Tuning a nanobody against an AraC family regulator

The surface this nanobody covers consists of one face of a helix, the loop that follows it and the exposed edge of a strand. It belongs to an AraC family transcriptional regulator from Caballeronia insecticola.

Target sequence: MASFTTFTQRPSINDMRLSIFALDGVFDTGLTALLDTFATANELAALQGFDAAPVEVNLVGVRRRVRTALGFSAMVEPLSAVRQPDWVVVPARHAN

Starting nanobody: QVQLQESGGGLVQAGGSLRLSCAASGSTDNIFLRGWYRQAPGKEREFVAAILSSGTTNYADSVKGRFTISRDNAKNTVYLQMNSLKPEDTAVYYCAVYKYGGGLKAYWGQGTQVTVSS

The two are predicted to dock like this:
């Protein structure tokens, strides 16, 4: 399941930024469900007359790649390479 | 990386027309939305118009019937035709592009001033 950290910021229209911080061992379903949910929400909001900009979602991690629990690799950006997020979500991962 | 170049702003009398342009360059694949937003002095930035990759358009209620968004895919350019301009349309107009890739990325232009005099 996903976990997250919030920054105390009152977002205005057009300033919502979400970072998904993926750590090695992240559960594949958790990561992909988050990405798909926001992509779908943004597209539906645009089709139905959404009055605010879509949410910007950045996939971030420690290195350039993250290895998922099932062994897939995904490209990610270092947290320092993206603009400061309003929200950070840390999807659940496999613990040793 | 997408770079956006806005043009077409200026001073116009009420009832007049302007056409804004926003040319995109760089990595322009996987864009799902191109749009225009505006910010008047002392107000929050607000949505004006968008065109999805499908060609579907959407407009803020305050501009419906007066503004038309369109695109030229060969030039990677989106346009905003603004007719029947009112003083209330005075604002800095921003072009925005949203694309897939490493998440859902947003890119913004620097803005172009539109001033409508009475």
């Amino acid at each position: 399941m996903a976990s997250f950290t919030t920054f105390t910021q009152r977002p205005s229209i057009n300033d919502m930024r979400l970072s998904i911080f993926a750590l090695d061992g992240v559960f594949d379903t958790g990561l992909t469900a988050l990405l798909d949910t926001f992509a779908t929400a943004n597209e539906l909001a645009a089709l139905q007359g959404f009055d605010a900009a879509p949410v910007e979602v950045n996939l971030v991690g420690v290195r350039r790649r993250v290895r998922t629990a099932l062994g897939f690799s995904a490209m990610v950006e270092p947290l320092s390479a993206v603009r400061q997020p309003d929200w950070v979500v840390v999807p659940a991962r496999h613990a040793n | 990386q997408v770079q956006l170049q806005e043009s077409g702003g200026g001073l116009v009398q009420a009832g007049g027309s302007l056409r804004l342009s926003c040319a995109a360059s760089g990595s322009t694949d996987n864009i799902f939305l191109r749009g225009w937003y505006r910010q008047a002095p002392g107000k929050e930035r607000e949505f004006v118009a968008a065109i999805l990759s499908s060609g579907t358009t959407n407009y803020a209620d305050s501009v419906k019937g007066r503004f038309t968004i369109s695109r030229d895919n060969a030039k990677n350019t989106v346009y905003l035709q603004m007719n029947s301009l009112k003083p209330e349309d005075t604002a800095v107009y921003y072009c925005a592009v949203y694309k897939y890739g490493g998440g859902l990325k947003a890119y913004w232009g620097q803005g172009t001033q539109v001033t409508v005099s009475s």

All structures and binding effects here come from computation, not experiment. Numbering is sequential along each chain, with no antibody scheme, and every change is in the binder. Initially, its CDR1 and CDR2 loops rest on the helix, while CDR3 reaches from helix to strand.

The first design makes L104I and A106G in CDR3. Binder L104 lies against target F38, A39 and V57, sharing a backbone hydrogen bond with V57, while binder A106 grazes target E56. The predicted effect on binding is strongly favorable. Both new residues keep those contacts, so the gain has no obvious explanation, though isoleucine's branching near the backbone may suit strand pairing. This design becomes the current lead.

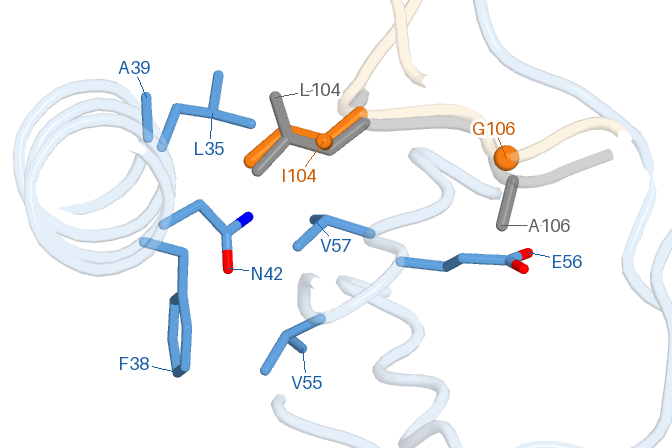
L104I and A106G near target F38, A39, E56 and V57, with old side chains gray, new ones orange and target residues blue. Each close-up shows one of several predicted models, with close polar atoms joined by dashes; the text counts only contacts that most of the models share.

Next come G103H and K105H. Binder G103 brushes target L35 and V57, while binder K105 hydrogen-bonds to target N58 and forms a salt bridge with E77. With both histidines in place, the binder is predicted to fall far below the current lead. No reliable bound structure emerges. Histidine is mostly uncharged and would weaken the salt bridge, but the cause remains unclear.

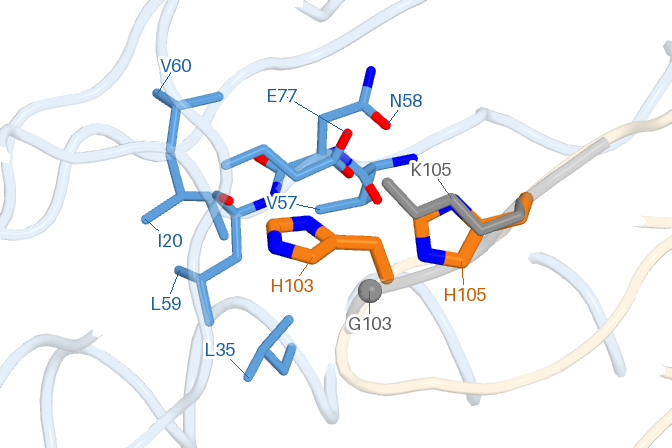
G103H and K105H on the lead's pose, near target L35, V57, N58 and E77.

Y100M and G102P alter a tyrosine that touches target A39 and hydrogen-bonds to E43, and a glycine that skims the target strand. A note on this pair: predicted binding goes down sharply. Methionine keeps only the A39 contact, and proline hardly reaches target L59 and M75. The lost hydrogen bond or a stiffer loop could be responsible.

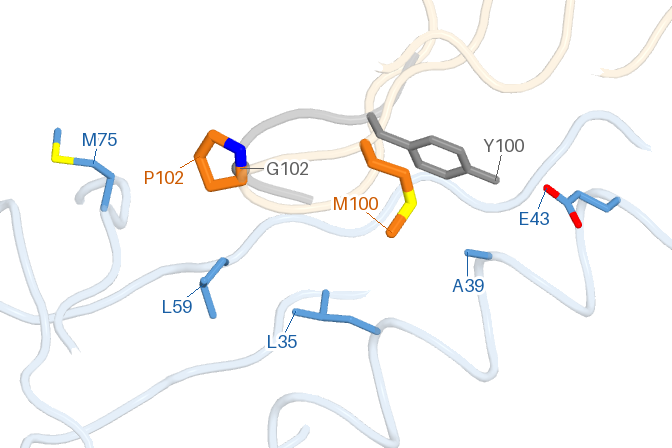
Y100M and G102P beside target A39, E43, L59 and M75.

G102W, G103H and G106S give side chains to three glycines that only brush the target. Together they appear detrimental to modelled binding. Yet the tryptophan reaches target L31, L35, L59 and A74, the histidine hydrogen-bonds to the backbone of target L59 and M75, and the serine bonds to target E56. The binder also shifts, losing contacts that include its Y100 bond to target E43, which may outweigh these additions.

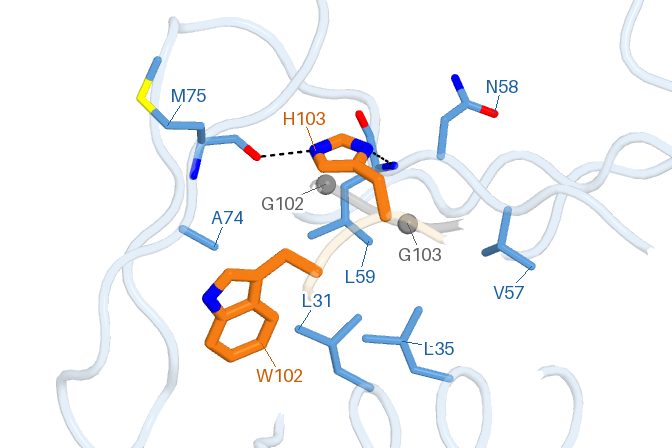
G102W and G103H among target L31, L35, L59, A74 and M75.

T57I changes a CDR2 residue with no consistent target contact, and I104L restores leucine where isoleucine meets target F38, A39 and V57. Per the model, the pair probably impairs recognition severely. The binder shifts, and leucine holds only V57. This suggests that side-chain shape matters at 104, although an indirect effect of T57I is possible.

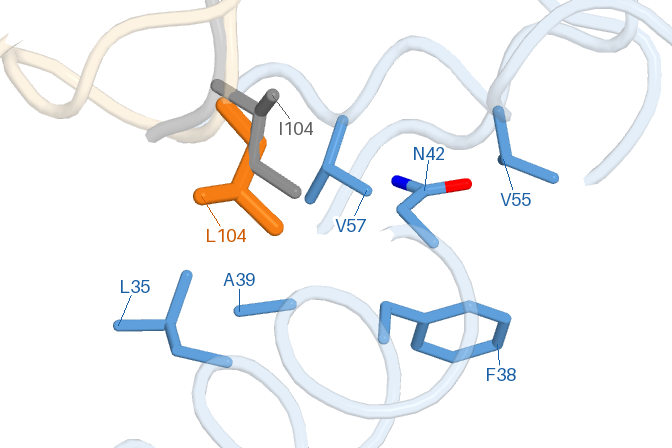
I104L beside target F38, A39 and V57.

Another design pairs I104L with Y100R, replacing both that isoleucine and the tyrosine on target A39 and E43. Introduced into the current lead, they produce a large predicted loss in binding. Arginine might seem a natural partner for E43, but the binder cannot be placed with confidence, so contacts offer no explanation.

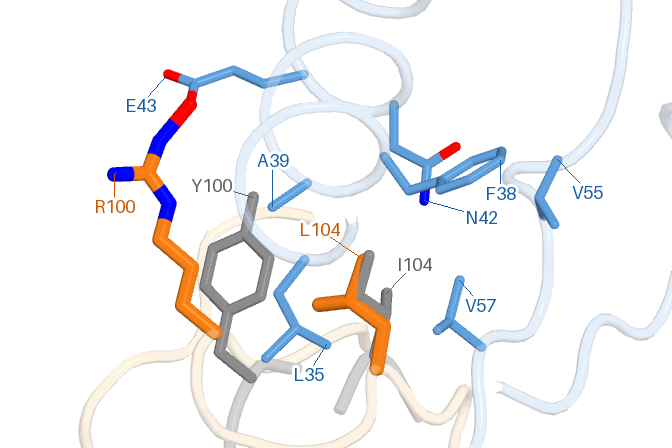
I104L and Y100R near target F38, A39, E43 and V57.

G102F and K105H replace the glycine skimming target V57 to L59 and the lysine linked to target N58 and E77. The computed effect on binding is neutral, and the lead stays. Phenylalanine rests on target A74 and M75, while histidine keeps the N58 hydrogen bond without the salt bridge. New nonpolar contact may offset the lost charge pair.

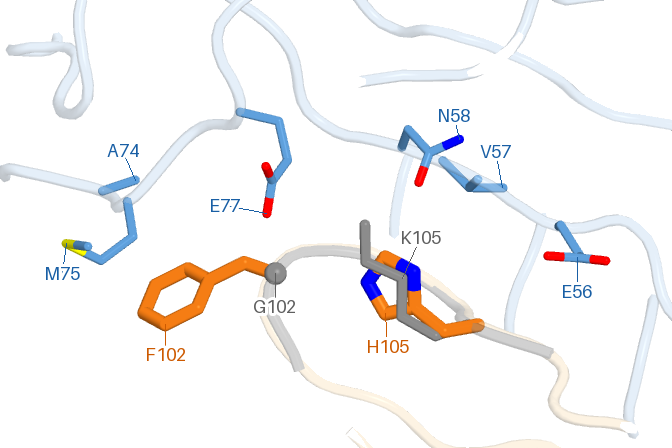
G102F and K105H with target N58, A74, M75 and E77.

Y100L and K105T replace the side chains that engage two target glutamates, E43 and E77 respectively. With these in place, the binder is expected to underperform the current lead by a wide margin. Its placement is uncertain, but giving up both polar interactions at once is a plausible cost.

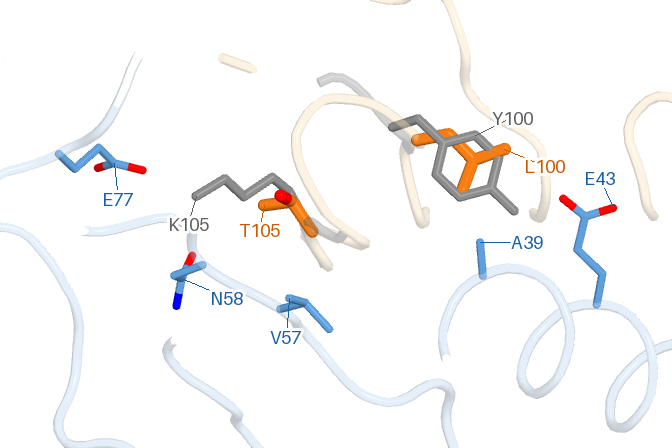
Y100L and K105T on the lead's pose, near target A39, E43, N58 and E77.

Y98F removes the hydroxyl from a ring lying on target P54, and K105E reverses the charge facing target E77. Note the prediction here: binding goes down. The binder adopts a different pose, with phenylalanine on target F21, V62 and L79 and glutamate lacking a steady partner. Repulsion from E77 may disfavor the earlier arrangement.

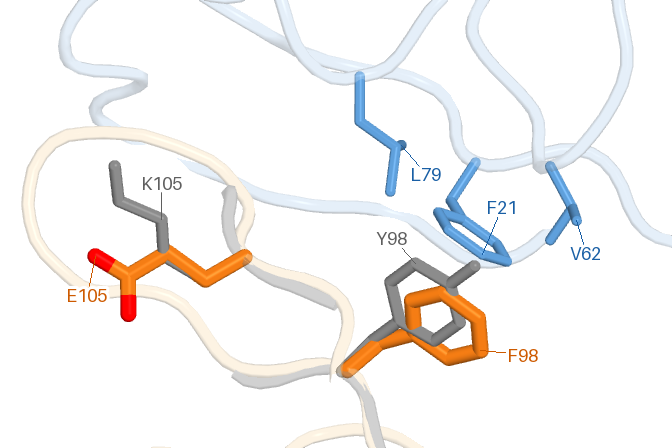
Y98F and K105E, with the old binder overlaid on the new pose, near target F21, V62 and L79.

Y98M, G102W and G103H change the tyrosine on target P54 and two glycines at the strand edge. The trio appears inconsequential for predicted binding and is not kept. Methionine spans target N42 and P54, while tryptophan and histidine repeat their earlier contacts. The pose shifts, and the binder's framework lets go of target D51 and A53, so gains and losses may cancel.

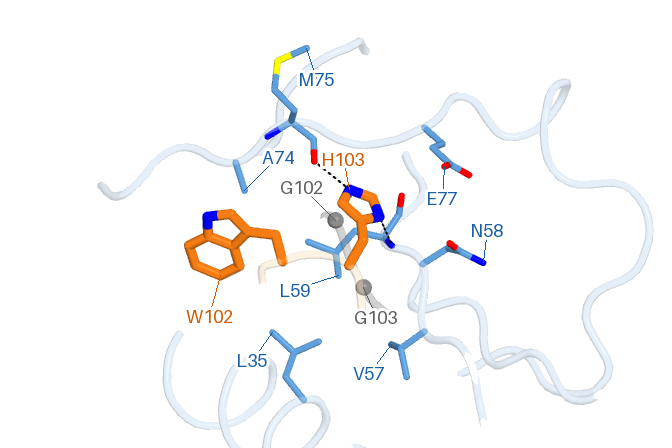
G102W and G103H beside target L35, N58, L59, A74 and M75.

L52F enlarges a CDR2 leucine resting on target A46 and L47, and Y98P replaces the tyrosine on target P54. Per the model, these probably impair recognition greatly. No dependable pose results. The ring could crowd the helix, or proline could distort the base of CDR3.

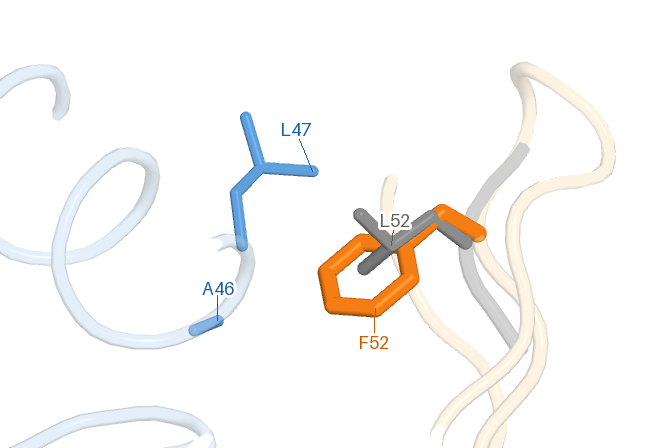
L52F beside target A46 and L47.

Y100S shrinks the residue on target A39 and E43, while I104Y enlarges the one against target F38, A39 and V57. Introduced into the current lead, they produce a steep loss in computed binding. The complex is too uncertain to read, though tyrosine may be too bulky for isoleucine's place between helix and strand.

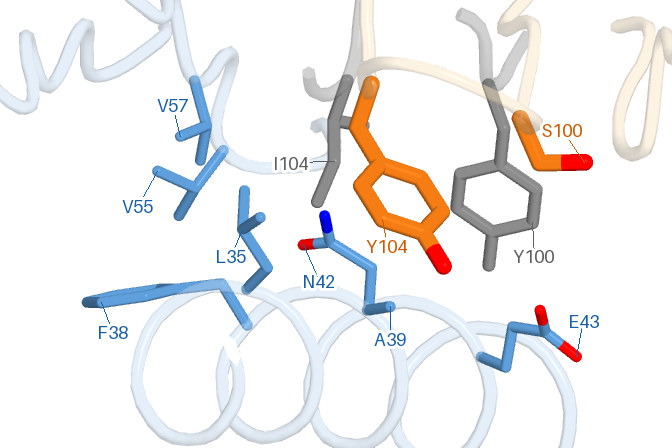
I104Y and Y100S on the lead's pose, near target F38, A39, E43 and V57.

L33I, at a CDR1 leucine that grazes target A46 and P54, now accompanies G102W and G103H at the strand-edge glycines. The predicted effect on binding is favorable. In a shifted pose, isoleucine meets target N42 and E43, tryptophan covers target L31, L35, L59, F72 and A74, and histidine again bonds to the backbone of target L59 and M75. Since this aromatic pair brings no net gain in the earlier combinations, its value seems to depend on the accompanying changes. All three enter the current lead.

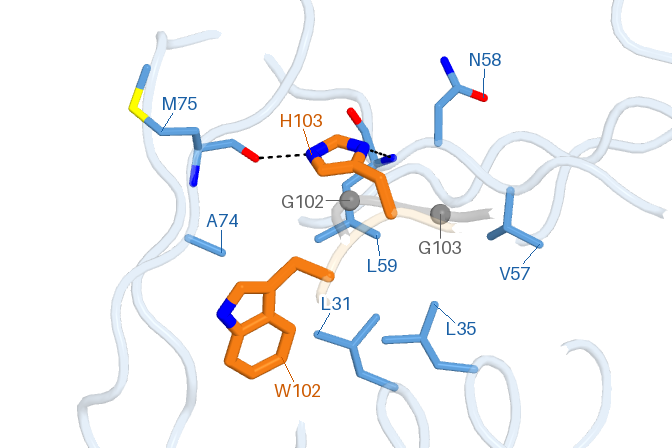
G102W and G103H, with the old binder overlaid on the new pose, near target L31, L35, L59 and M75.

The next changes are N58A and I104K. The binder's own N58 hydrogen-bonds to the backbone of target A46 and L47, and its I104 now contacts target L35, F38, A39 and V57. A note on these: expected binding drops steeply. There is no trustworthy pose, but alanine cannot make those side-chain bonds, and lysine would bring charge into a nonpolar site.

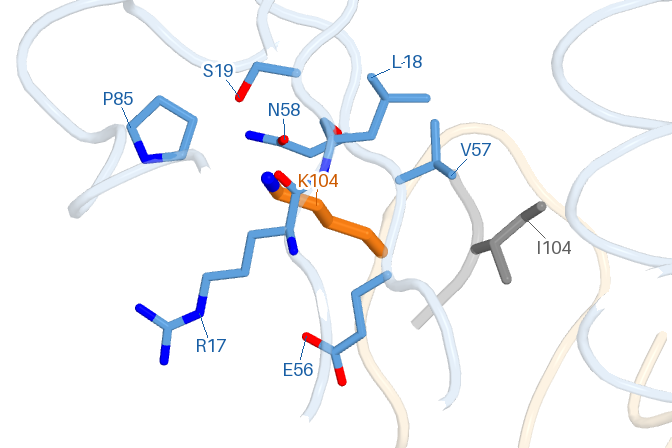
I104K on the lead's pose, with target R17, L18, S19, E56, V57 and N58.

F32L, W102L and K105T trim the phenylalanine on target A39 and E43, the tryptophan on the patch around target L35, and the lysine paired with target E77. They appear highly detrimental to modelled binding. The binder has no clear position, perhaps because three separate contacts weaken together.

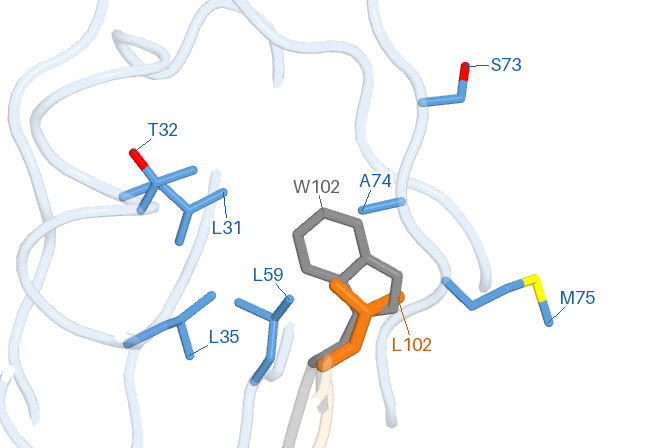
W102L among target L31, L35, L59 and A74.

F32S and I104D put polar groups in place of the ring on target A39 and E43 and the isoleucine between helix and strand. Per the model, recognition probably suffers badly. No convincing complex forms. Burying aspartate would mean stripping water from a charge, a likely penalty on top of losing the ring.

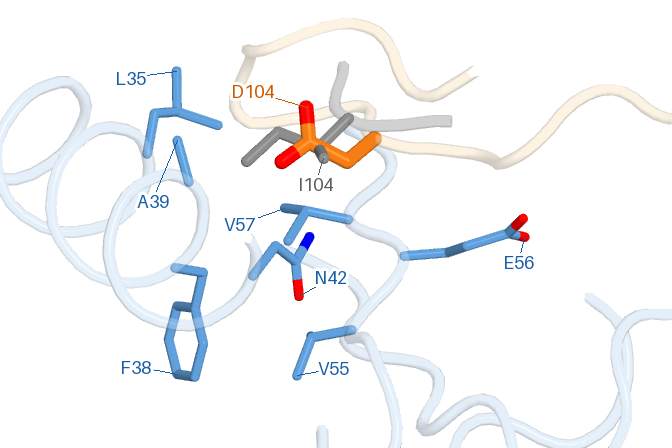
I104D on the lead's pose, near target L35, F38, A39 and V57.

Y98M and Y100K replace two tyrosines, the first on target P54, the second now against target L35, D36 and A39 and hydrogen-bonded to D36. Introduced into the current lead, they produce a predicted gain in binding. Methionine touches target N42 and P54, lysine only grazes target A39, and binder I33 picks up target A46. Flexible side chains may let the binder settle better on the helix, though neither change is tested alone. Both are carried forward.

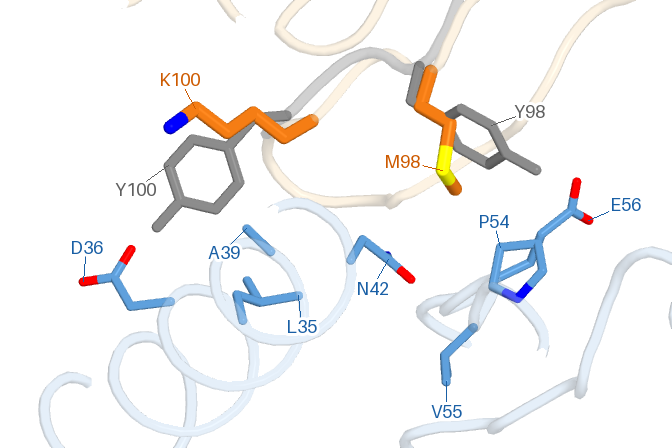
Y98M and Y100K with target L35, D36, A39, N42 and P54.

A50V enlarges a CDR2 alanine that brushes target A46, and H103I replaces the histidine bonded to the backbone of target L59 and M75. With both in place, the binder is predicted to underperform the current lead. Valine gains contact with target A46 and L47, but isoleucine touches only target N58. The salt bridge to target E77 and a hydrogen bond to target A46 also disappear, so lost polar interactions probably outweigh the added packing.

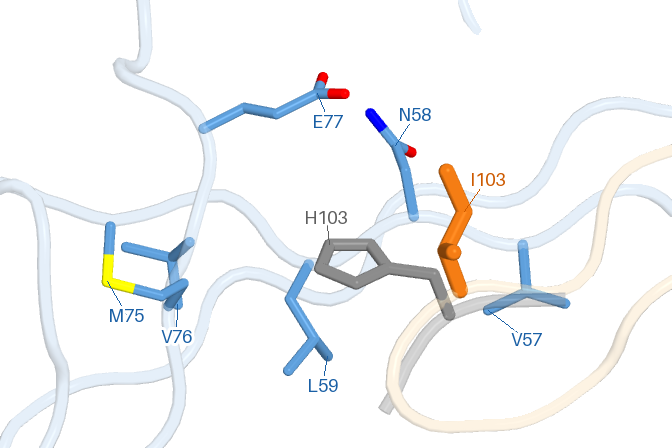
H103I beside target N58, L59, M75 and E77.

The best design overall carries L33I, Y98M, Y100K, G102W, G103H, L104I and A106G. It is predicted to bind far better than the starting nanobody, with a confidently modelled interface.

Final sequence: QVQLQESGGGLVQAGGSLRLSCAASGSTDNIFIRGWYRQAPGKEREFVAAILSSGTTNYADSVKGRFTISRDNAKNTVYLQMNSLKPEDTAVYYCAVMKKGWHIKGYWGQGTQVTVSS

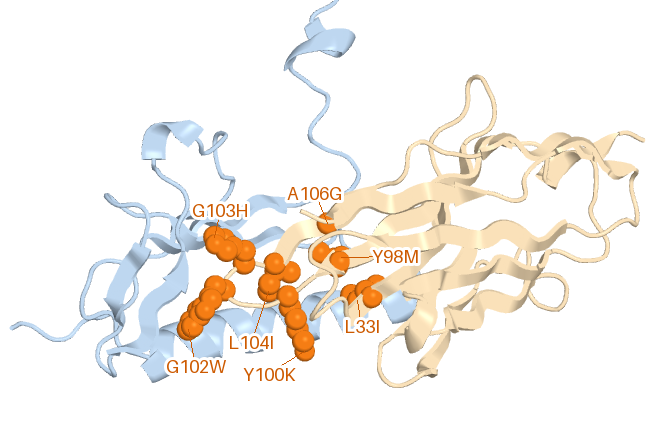
The whole final complex, with the target pale blue, the binder pale orange and side chains that differ from the start as orange spheres.

The predictions favor a binder whose CDR3 combines nonpolar packing with hydrogen bonds to the target's backbone. That means isoleucine at 104 between helix and strand, tryptophan at 102 on the patch formed by target L31, L35, L59 and A74, and histidine at 103 bonding to target L59 and M75. Lysine at 105 pairs with target E77, though one design loses that bridge at no net cost, and glycine at 106 offers its backbone to target E56. Along the helix, the favored binder has nonpolar F32, I33, L52 and M98, with its N58 bonding to the backbone at the helix end. Position 100 can do without tyrosine in the final setting.

Because changes always come in groups, advice on any single position is an inference. The predictions disfavor designs with leucine, tyrosine or a charge at 104, proline at 98 or 102, threonine or glutamate at 105, or a smaller residue at 32. They favor added contacts only when the rest of the interface can accommodate them.